# Designing a minibinder against a bacterial flavoprotein domain-containing protein

Target, a flavoprotein domain-containing protein from Bacteria: MIDSYTFGRMVIDGRVYQADLMIVSGQVQAGWWRREGHLVEVEDVTDILAARPEILVVGTGSPGQMRVSDTLARTLRDLAIELVEQPTPAATATYNQLAAEGRNTAAAFHLTC

Starting binder: NQERRFLRALRELRRQGRSARAIRQLLRLYILLRIFREQRNERNFNRFRRIFRRLARRNGASDNYQ

In silico complex, binder last:
């Protein structure tokens, strides 16, 4: 459960994170790094793809300039993984709602601009 | 067969003491390759096979796993 998000800072289960992160199978993977800072490629999310969640929530930052590559979007469709791309403030609420509904949900969050 | 070669490459990297993160990433890629093969999705299979090979080379695995 994500407790709060403000620019550059996310609190999850009482722990503070100040770098980009993923949530995979209910576990936070801190220090998520991408080759291109505002582009999410297949190679950046292989742990998520292999876990085959029902839904991947991508928090695109604030104001939300990060995006998912066309190849990654196609790969998600081929694996029947629903994609939700939203600015990170909205994405945190979406993640919490889907997780509370019992949906198998992964996330990848960009915390800054 | 390619599955045996992939698994051999992973075991070799583990024996060499390569990072657990790199081994986990290669295992995840191997899982995806199996999925795309079962789906007969040649485009994704070939793309992820190339990604696997590039990551394996970066971590010092030999090319004989192709």
């Amino acid at each position: 459960m994500i407790d709060s998000y403000t620019f550059g800072r996310m609190v999850i289960d009482g722990r503070v994170y100040q770098a980009d992160l993923m949530i995979v199978s209910g576990q936070v993977q801190a220090g998520w790094w991408r080759r291109e800072g505002h582009l999410v490629e297949v190679e950046d999310v292989t742990d998520i793809l292999a876990a085959r969640p029902e839904i991947l929530v991508v928090g695109t930052g604030s104001p939300g300039q990060m995006r998912v590559s066309d190849t990654l979007a196609r790969t998600l469709r081929d694996l029947a993984i629903e994609l939700v791309e939203q600015p990170t403030p909205a994405a945190t609420a979406t993640y919490n709602q889907l997780a509370a509904e019992g949906r198998n949900t992964a996330a990848a969050f960009h915390l800054t601009c | 067969n390619q599955e045996r070669r992939f698994l051999r490459a992973l075991r070799e990297l583990r024996r060499q003491g390569r990072s657990a993160r790199a081994i986990r990433q290669l295992l995840r890629l191997y899982i995806l390759l199996r999925i795309f093969r079962e789906q007969r999705n040649e485009r994704n299979f070939n793309r992820f096979r190339r990604i696997f090979r590039r990551l394996a080379r970066r971590n010092g695995a030999s090319d004989n796993y192709q």

Every structure and every verdict on binding here comes from prediction, not measurement.

## 1. Arg47Gln/Phe48Leu/Ile51Met

In the binder's third helix, Arg47 rests on target Thr71, Phe48 on target Val42, Leu49 and Thr75, and Ile51 on target Glu43. Should this trio of replacements be avoided?

Yes, predicted binding drops, and the starting design stays. The variant cannot be placed reliably, but leucine may underfill the largely nonpolar patch beneath the ring.

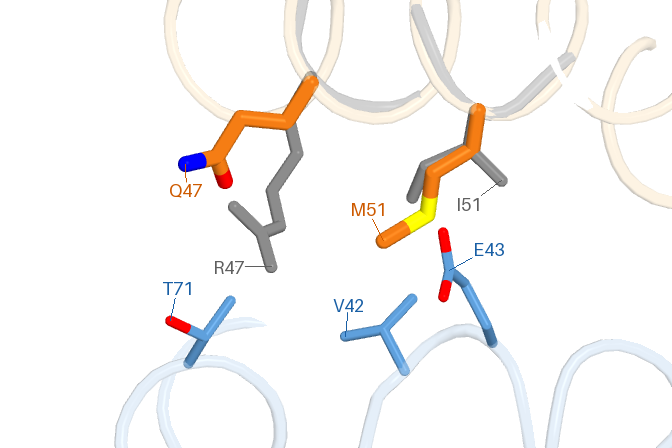
Ile51Met and Arg47Gln overlaid on the earlier pose, with old side chains gray, new ones orange, and target Val42, Glu43 and Thr71 blue. These views use one predicted model apiece and draw its polar contacts as dashes; only those that persist from model to model count as bonds in the text.

## 2. Glu3Leu/Phe36Tyr/Arg47Glu

Binder Glu3 has no steady partner, while Phe36 touches target Leu79 and Arg47 touches target Thr71. Should this be considered a gain-of-binding variant?

No, it is predicted to lose binding and is set aside. No dependable pose emerges. Reversing the charge at position 47 may suit this acidic surface poorly, though that replacement is not tested alone.

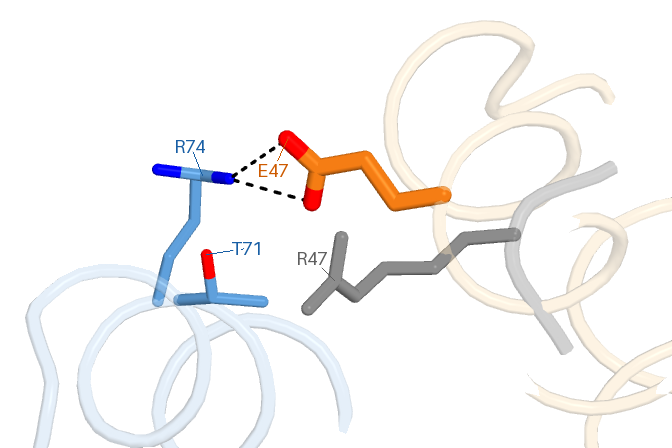
Arg47Glu beside target Thr71 and Arg74.

## 3. Arg28Thr

Arg28, in the binder's second helix, forms a salt bridge with target Asp47 and lies against target Ala50. Would swapping the best design so far for this variant improve our hit?

No, it is a predicted setback, with no clear docking position. Threonine is short and uncharged, so the starting interface may depend on the salt bridge or on arginine's reach.

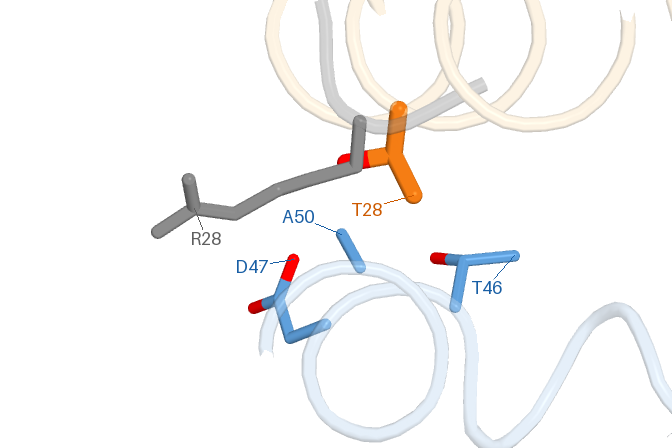
Arg28Thr beside target Thr46, Asp47 and Ala50.

## 4. Arg28Lys/Phe36Leu

Binder Arg28 pairs with target Asp47, and Phe36, two turns along, covers target Leu79. Tighter or looser binding after these replacements?

Looser, by prediction, and the pose is uncertain. Lysine keeps the charge but not arginine's hydrogen-bonding geometry, while leucine stays nonpolar but lacks the ring. Either difference could matter.

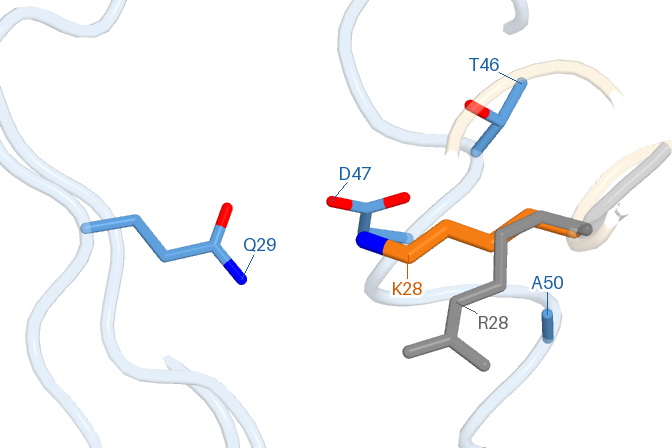
Arg28Lys overlaid on the earlier pose, near target Thr46, Asp47 and Ala50.

## 5. Gln39Lys

Gln39, late in the binder's second helix, hydrogen-bonds to the backbone of target Asp78. Should lysine be avoided here?

Yes, computed binding falls. The variant finds no convincing fit, perhaps because lysine cannot reproduce the amide's backbone bond in the starting arrangement.

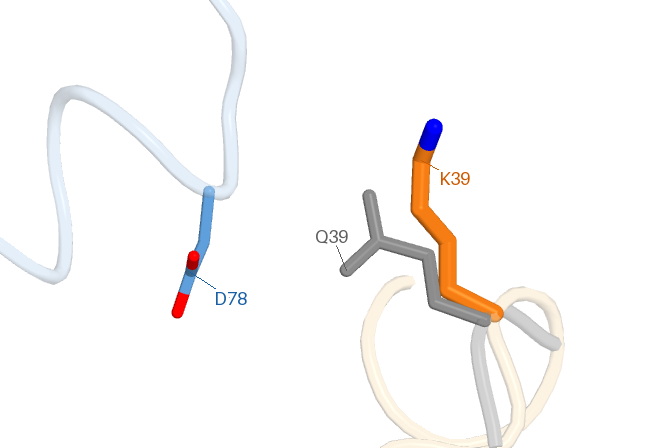
Gln39Lys overlaid on the earlier pose, near target Asp78.

## 6. Leu32Tyr/Phe36Tyr/Ile51His

Binder Leu32 nestles among target Leu49, Ala50 and Leu79. Phe36 shares that last partner, and Ile51 meets target Glu43. Does this count as a gain-of-binding variant?

No, modelled binding weakens, and the new contacts are unresolved. All three replacements add polarity, and tyrosine may be too bulky for the nonpolar space around position 32.

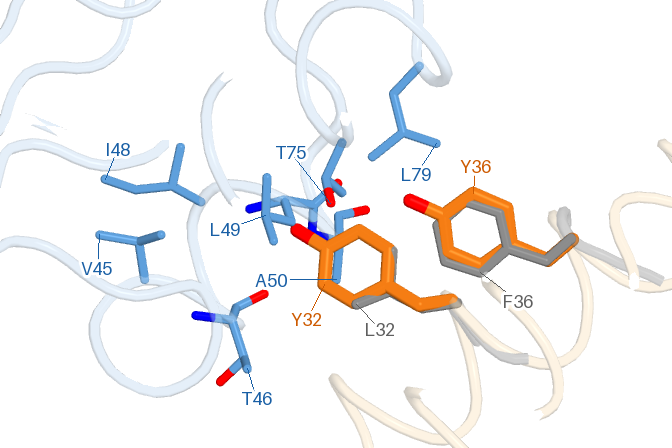
Leu32Tyr and Phe36Tyr overlaid on the earlier pose, near target Leu49, Ala50 and Leu79.

## 7. Leu7Ala/Leu10Ile/Phe36Tyr

Leu7 and Leu10, in the binder's first helix, make no lasting target contact, whereas Phe36 leans on target Leu79. Would adopting this variant improve our hit?

No, the prediction is a step back, without a trustworthy pose. Changing the leucines might disturb the binder's own core, but the contacts do not settle the cause.

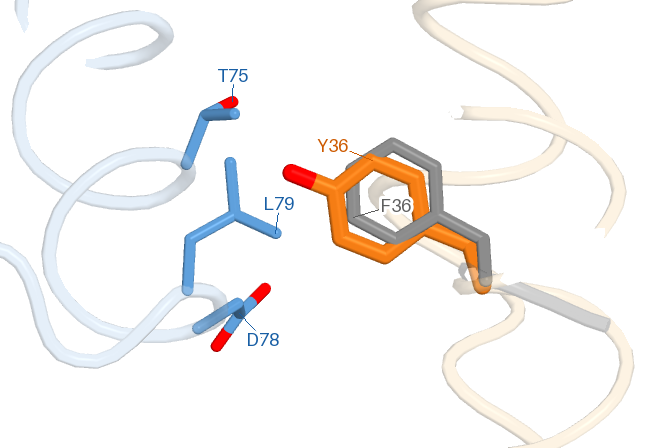
Phe36Tyr overlaid on the earlier pose, near target Thr75, Asp78 and Leu79.

## 8. Phe48His

Binder Phe48 sits against target Val42, Leu49 and Thr75. Tighter or looser binding with histidine there?

Looser, the calculation says, and no stable placement appears. Histidine keeps a ring but is smaller and more polar. Together with variant 1, this suggests that the patch prefers a large hydrophobic side chain.

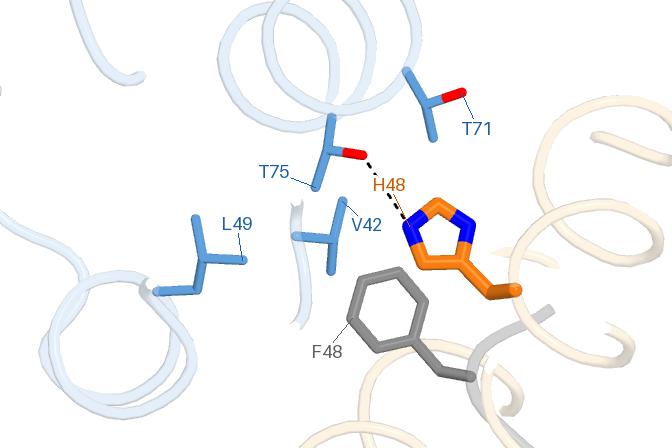
Phe48His beside target Val42, Leu49, Thr71 and Thr75.

## 9. Asn44His/Arg47Gln/Ile51His

Along the binder's third helix, Asn44 hydrogen-bonds to target Asp78, while Arg47 and Ile51 touch target Thr71 and Glu43, respectively. Should this combination be avoided?

Yes, binding is expected to drop. With the pose unclear, no single replacement can be blamed, though losing both a positive charge and a nonpolar contact could weaken this helix's hold.

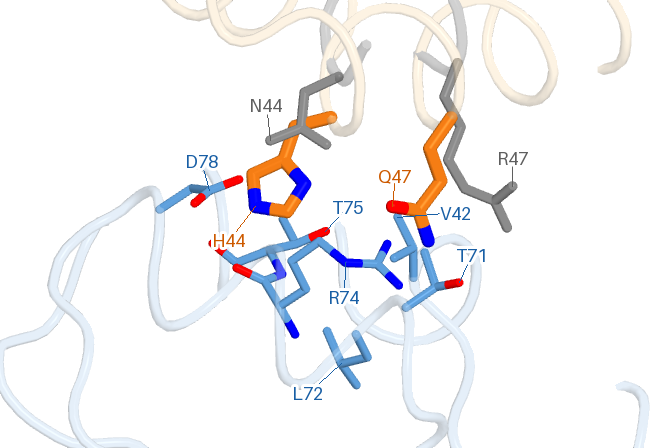
Asn44His and Arg47Gln overlaid on the earlier pose, near target Thr71, Arg74 and Asp78.

## 10. Phe36Leu/Arg54Gln

Binder Phe36 contacts target Leu79, and Arg54, in the third helix, only grazes target Glu43. Is this a gain-of-binding variant?

No, it loses predicted binding and has no well-defined pose. As in variant 4, removing the ring at position 36 is a plausible cause, although neither variant isolates it.

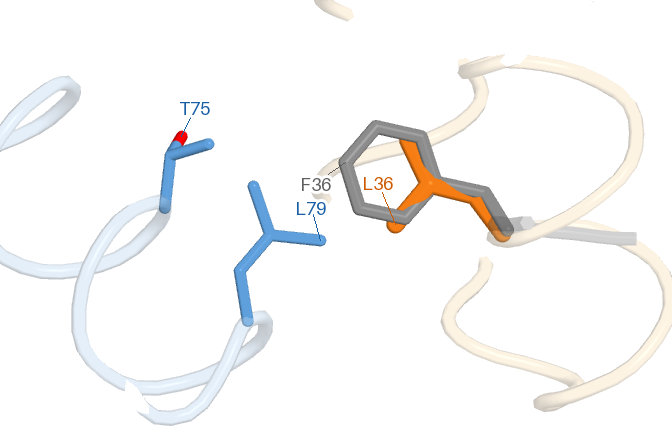
Phe36Leu overlaid on the earlier pose, near target Thr75 and Leu79.

## 11. Arg28Glu/Asn41Tyr/Arg47Gln

Binder Arg28 bridges to target Asp47, loop residue Asn41 hydrogen-bonds to target Asp78, and Arg47 meets target Thr71. Would this variant improve on the best design so far, still the starting sequence?

No, it is a computed setback, and its placement is unreliable. Glutamate at position 28 may repel target Asp47, but the other replacements could also contribute.

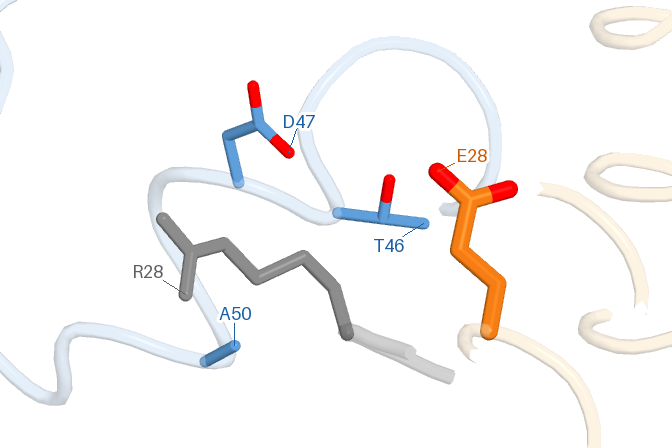
Arg28Glu overlaid on the earlier pose, near target Thr46, Asp47 and Ala50.

## 12. Ile35Phe/Phe36Tyr/Asn44Met

Binder Ile35 touches target Arg52, Phe36 touches target Leu79, and Asn44 hydrogen-bonds to target Asp78. Tighter or looser binding after replacing all three?

Tighter, by prediction, making this the best design so far. The binder shifts: Phe35 lies on target Asp78 and Leu79, Tyr36 touches and hydrogen-bonds to target Asp78, and Met44 rests against target Arg74. Binder Gln25 gains a hydrogen bond to the backbone of target Glu43, while Gln39 loses its backbone bond and Leu32 leaves target Leu49 and Ala50.

The tyrosine hydroxyl seems to take over Asn44's role. Phe36Tyr also appears in three unsuccessful variants, so any benefit may depend on the accompanying replacements.

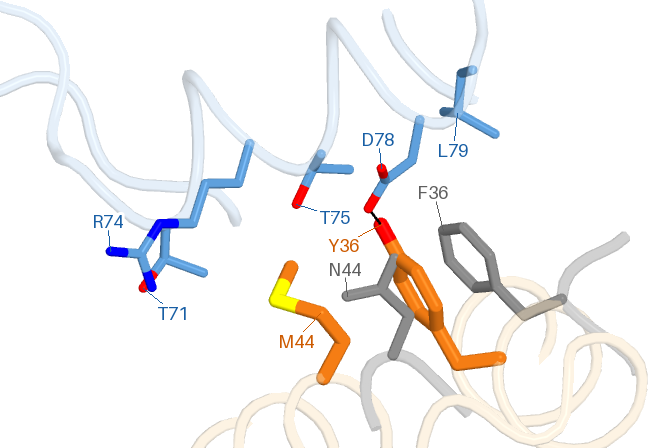
Asn44Met and Phe36Tyr beside target Arg74, Thr75, Asp78 and Leu79.

## 13. Tyr36Ile

Binder Tyr36 now lies against target Asp78 and hydrogen-bonds to it. Should isoleucine be avoided here?

Yes, predicted binding drops sharply, so tyrosine stays. No credible pose remains. Isoleucine has neither ring nor hydroxyl, and probably sacrifices the packing and the hydrogen bond together.

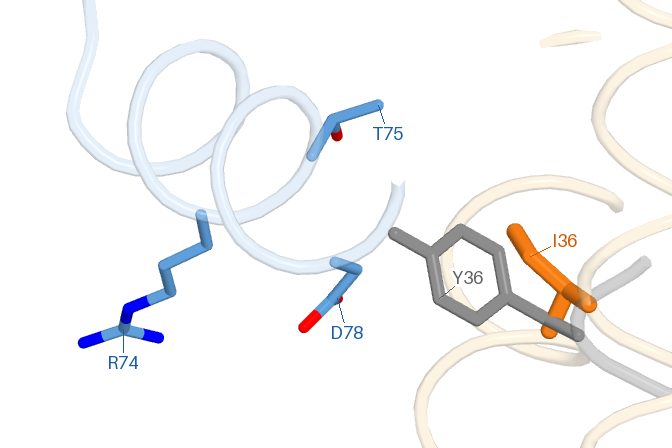
Tyr36Ile overlaid on the earlier pose, near target Arg74, Thr75 and Asp78.

## 14. Arg28Thr

In the shifted pose, binder Arg28 lies across target Thr46, Asp47 and Ala50, keeping its salt bridge to the aspartate. Should Arg28Thr be considered a gain-of-binding variant in this setting?

Yes, it gains a great deal of predicted binding and is carried forward. Thr28 touches target Thr46 and Ala50 without the bridge, and binder Arg47 gains a salt bridge to target Asp70. A shorter side chain may let the shifted binder settle better. The same replacement hurts in variant 3, so its value depends on the surrounding interface.

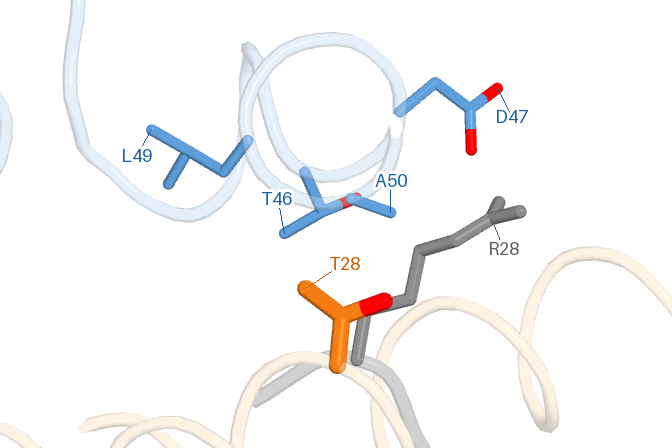
Arg28Thr beside target Thr46, Asp47, Leu49 and Ala50.

## 15. Leu55Ala/Tyr65Phe

Leu55, in the binder's third helix, touches target Glu43, while Tyr65, in the fourth, has no steady target contact. Would switching to this variant improve our hit?

Yes, it is a predicted improvement and becomes the best design so far. Neither new residue holds on to the target. Binder Arg54 gains a salt bridge to target Glu41, while Thr28 leaves target Ala50 and Phe35 leaves target Asp78 and Leu79. Trimming Leu55 may make room for the new bridge, but the two replacements cannot be separated.

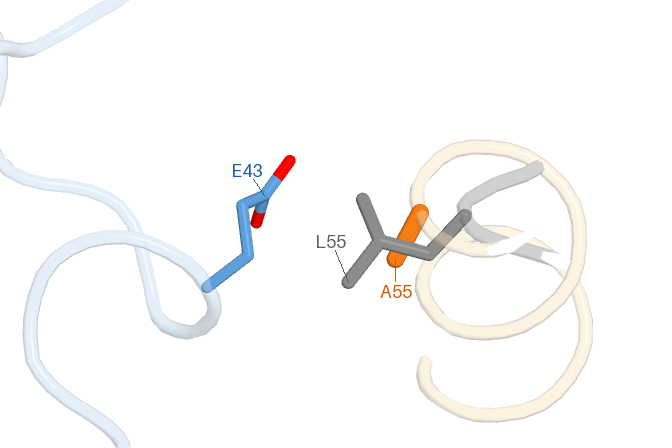
Leu55Ala beside target Glu43.

## 16. Asn41Asp

Binder Asn41, in the loop, no longer has a regular partner on the target. Tighter or looser binding with aspartate?

Neither, really: predicted binding is about the same, and asparagine stays. Asp41 forms a salt bridge with target Arg74, but binder Arg47 loses both its bridge to target Asp70 and its unfavorable closeness to target Arg74. These changes may cancel out.

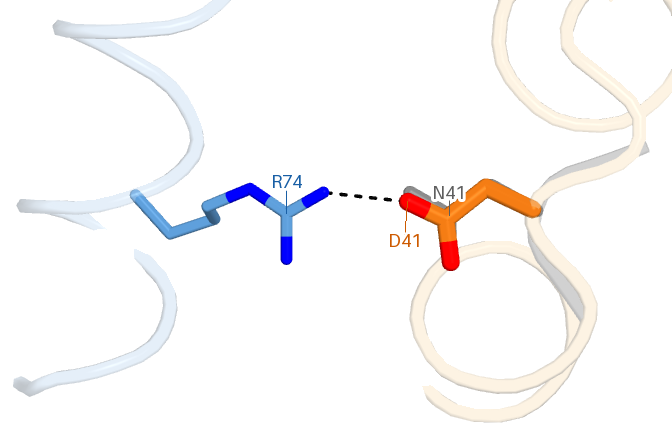
Asn41Asp beside target Arg74.

## 17. Gln25Lys

Gln25, in the binder's second helix, hydrogen-bonds to the backbone of target Glu43 and touches target Thr46. Should lysine be avoided here?

Not necessarily; it is predicted to be neutral, though it is not kept. Lys25 still touches target Thr46 but lacks the hydrogen bond. Binder Phe35 regains contact with target Leu79, which may compensate.

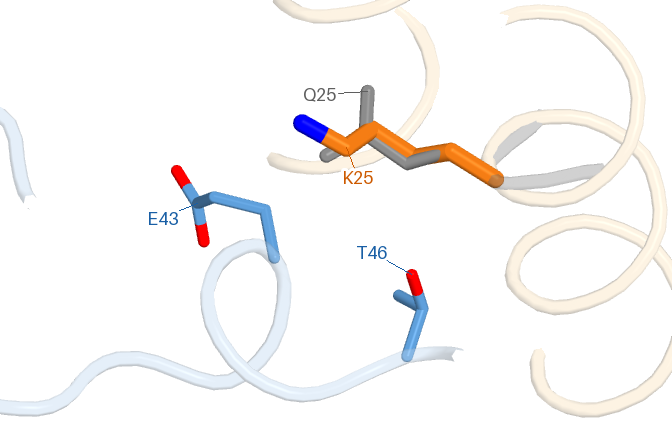
Gln25Lys beside target Glu43 and Thr46.

## What this target wants from a binder

The best design overall is variant 15, which carries Arg28Thr/Ile35Phe/Phe36Tyr/Asn44Met/Leu55Ala/Tyr65Phe and is predicted to bind far better than the start.

Final binder: NQERRFLRALRELRRQGRSARAIRQLLTLYILLRFYREQRNERMFNRFRRIFRRAARRNGASDNFQ

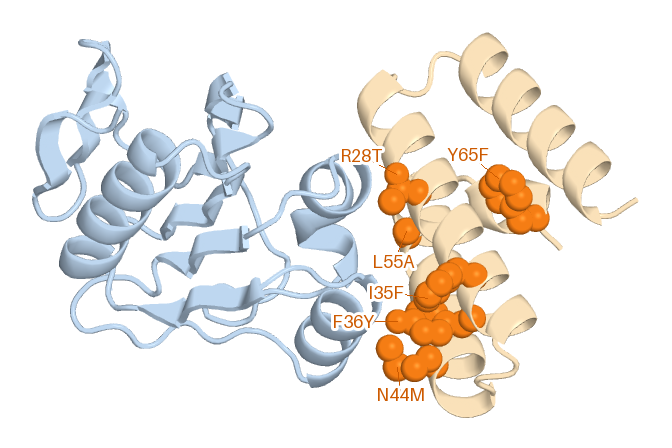
The whole final complex, with the target pale blue, the binder pale orange and side chains that differ from the start as orange spheres.

The predictions favor a nonpolar center on the binder's second and third helices: Leu29 on target Thr46, Leu32 on target Leu79, Phe48 on target Val42 and Thr75, and Ile51 on target Val42 and Glu43. Beside it, they favor Tyr36 bonded to target Asp78, accompanied by Met44 against target Arg74. In that pose, they prefer a small threonine to arginine at position 28.

Around the edge, binder arginines meet target acids: Arg24 with Asp47, Arg47 with Asp70, and Arg54 with Glu41 and Glu43. Target Arg35 and Arg74 lie close to binder arginines, so more positive charge may not help.

The clearest things to avoid, by prediction, are isoleucine at binder position 36, histidine at 48 and, in the starting pose, lysine at 39 or threonine at 28.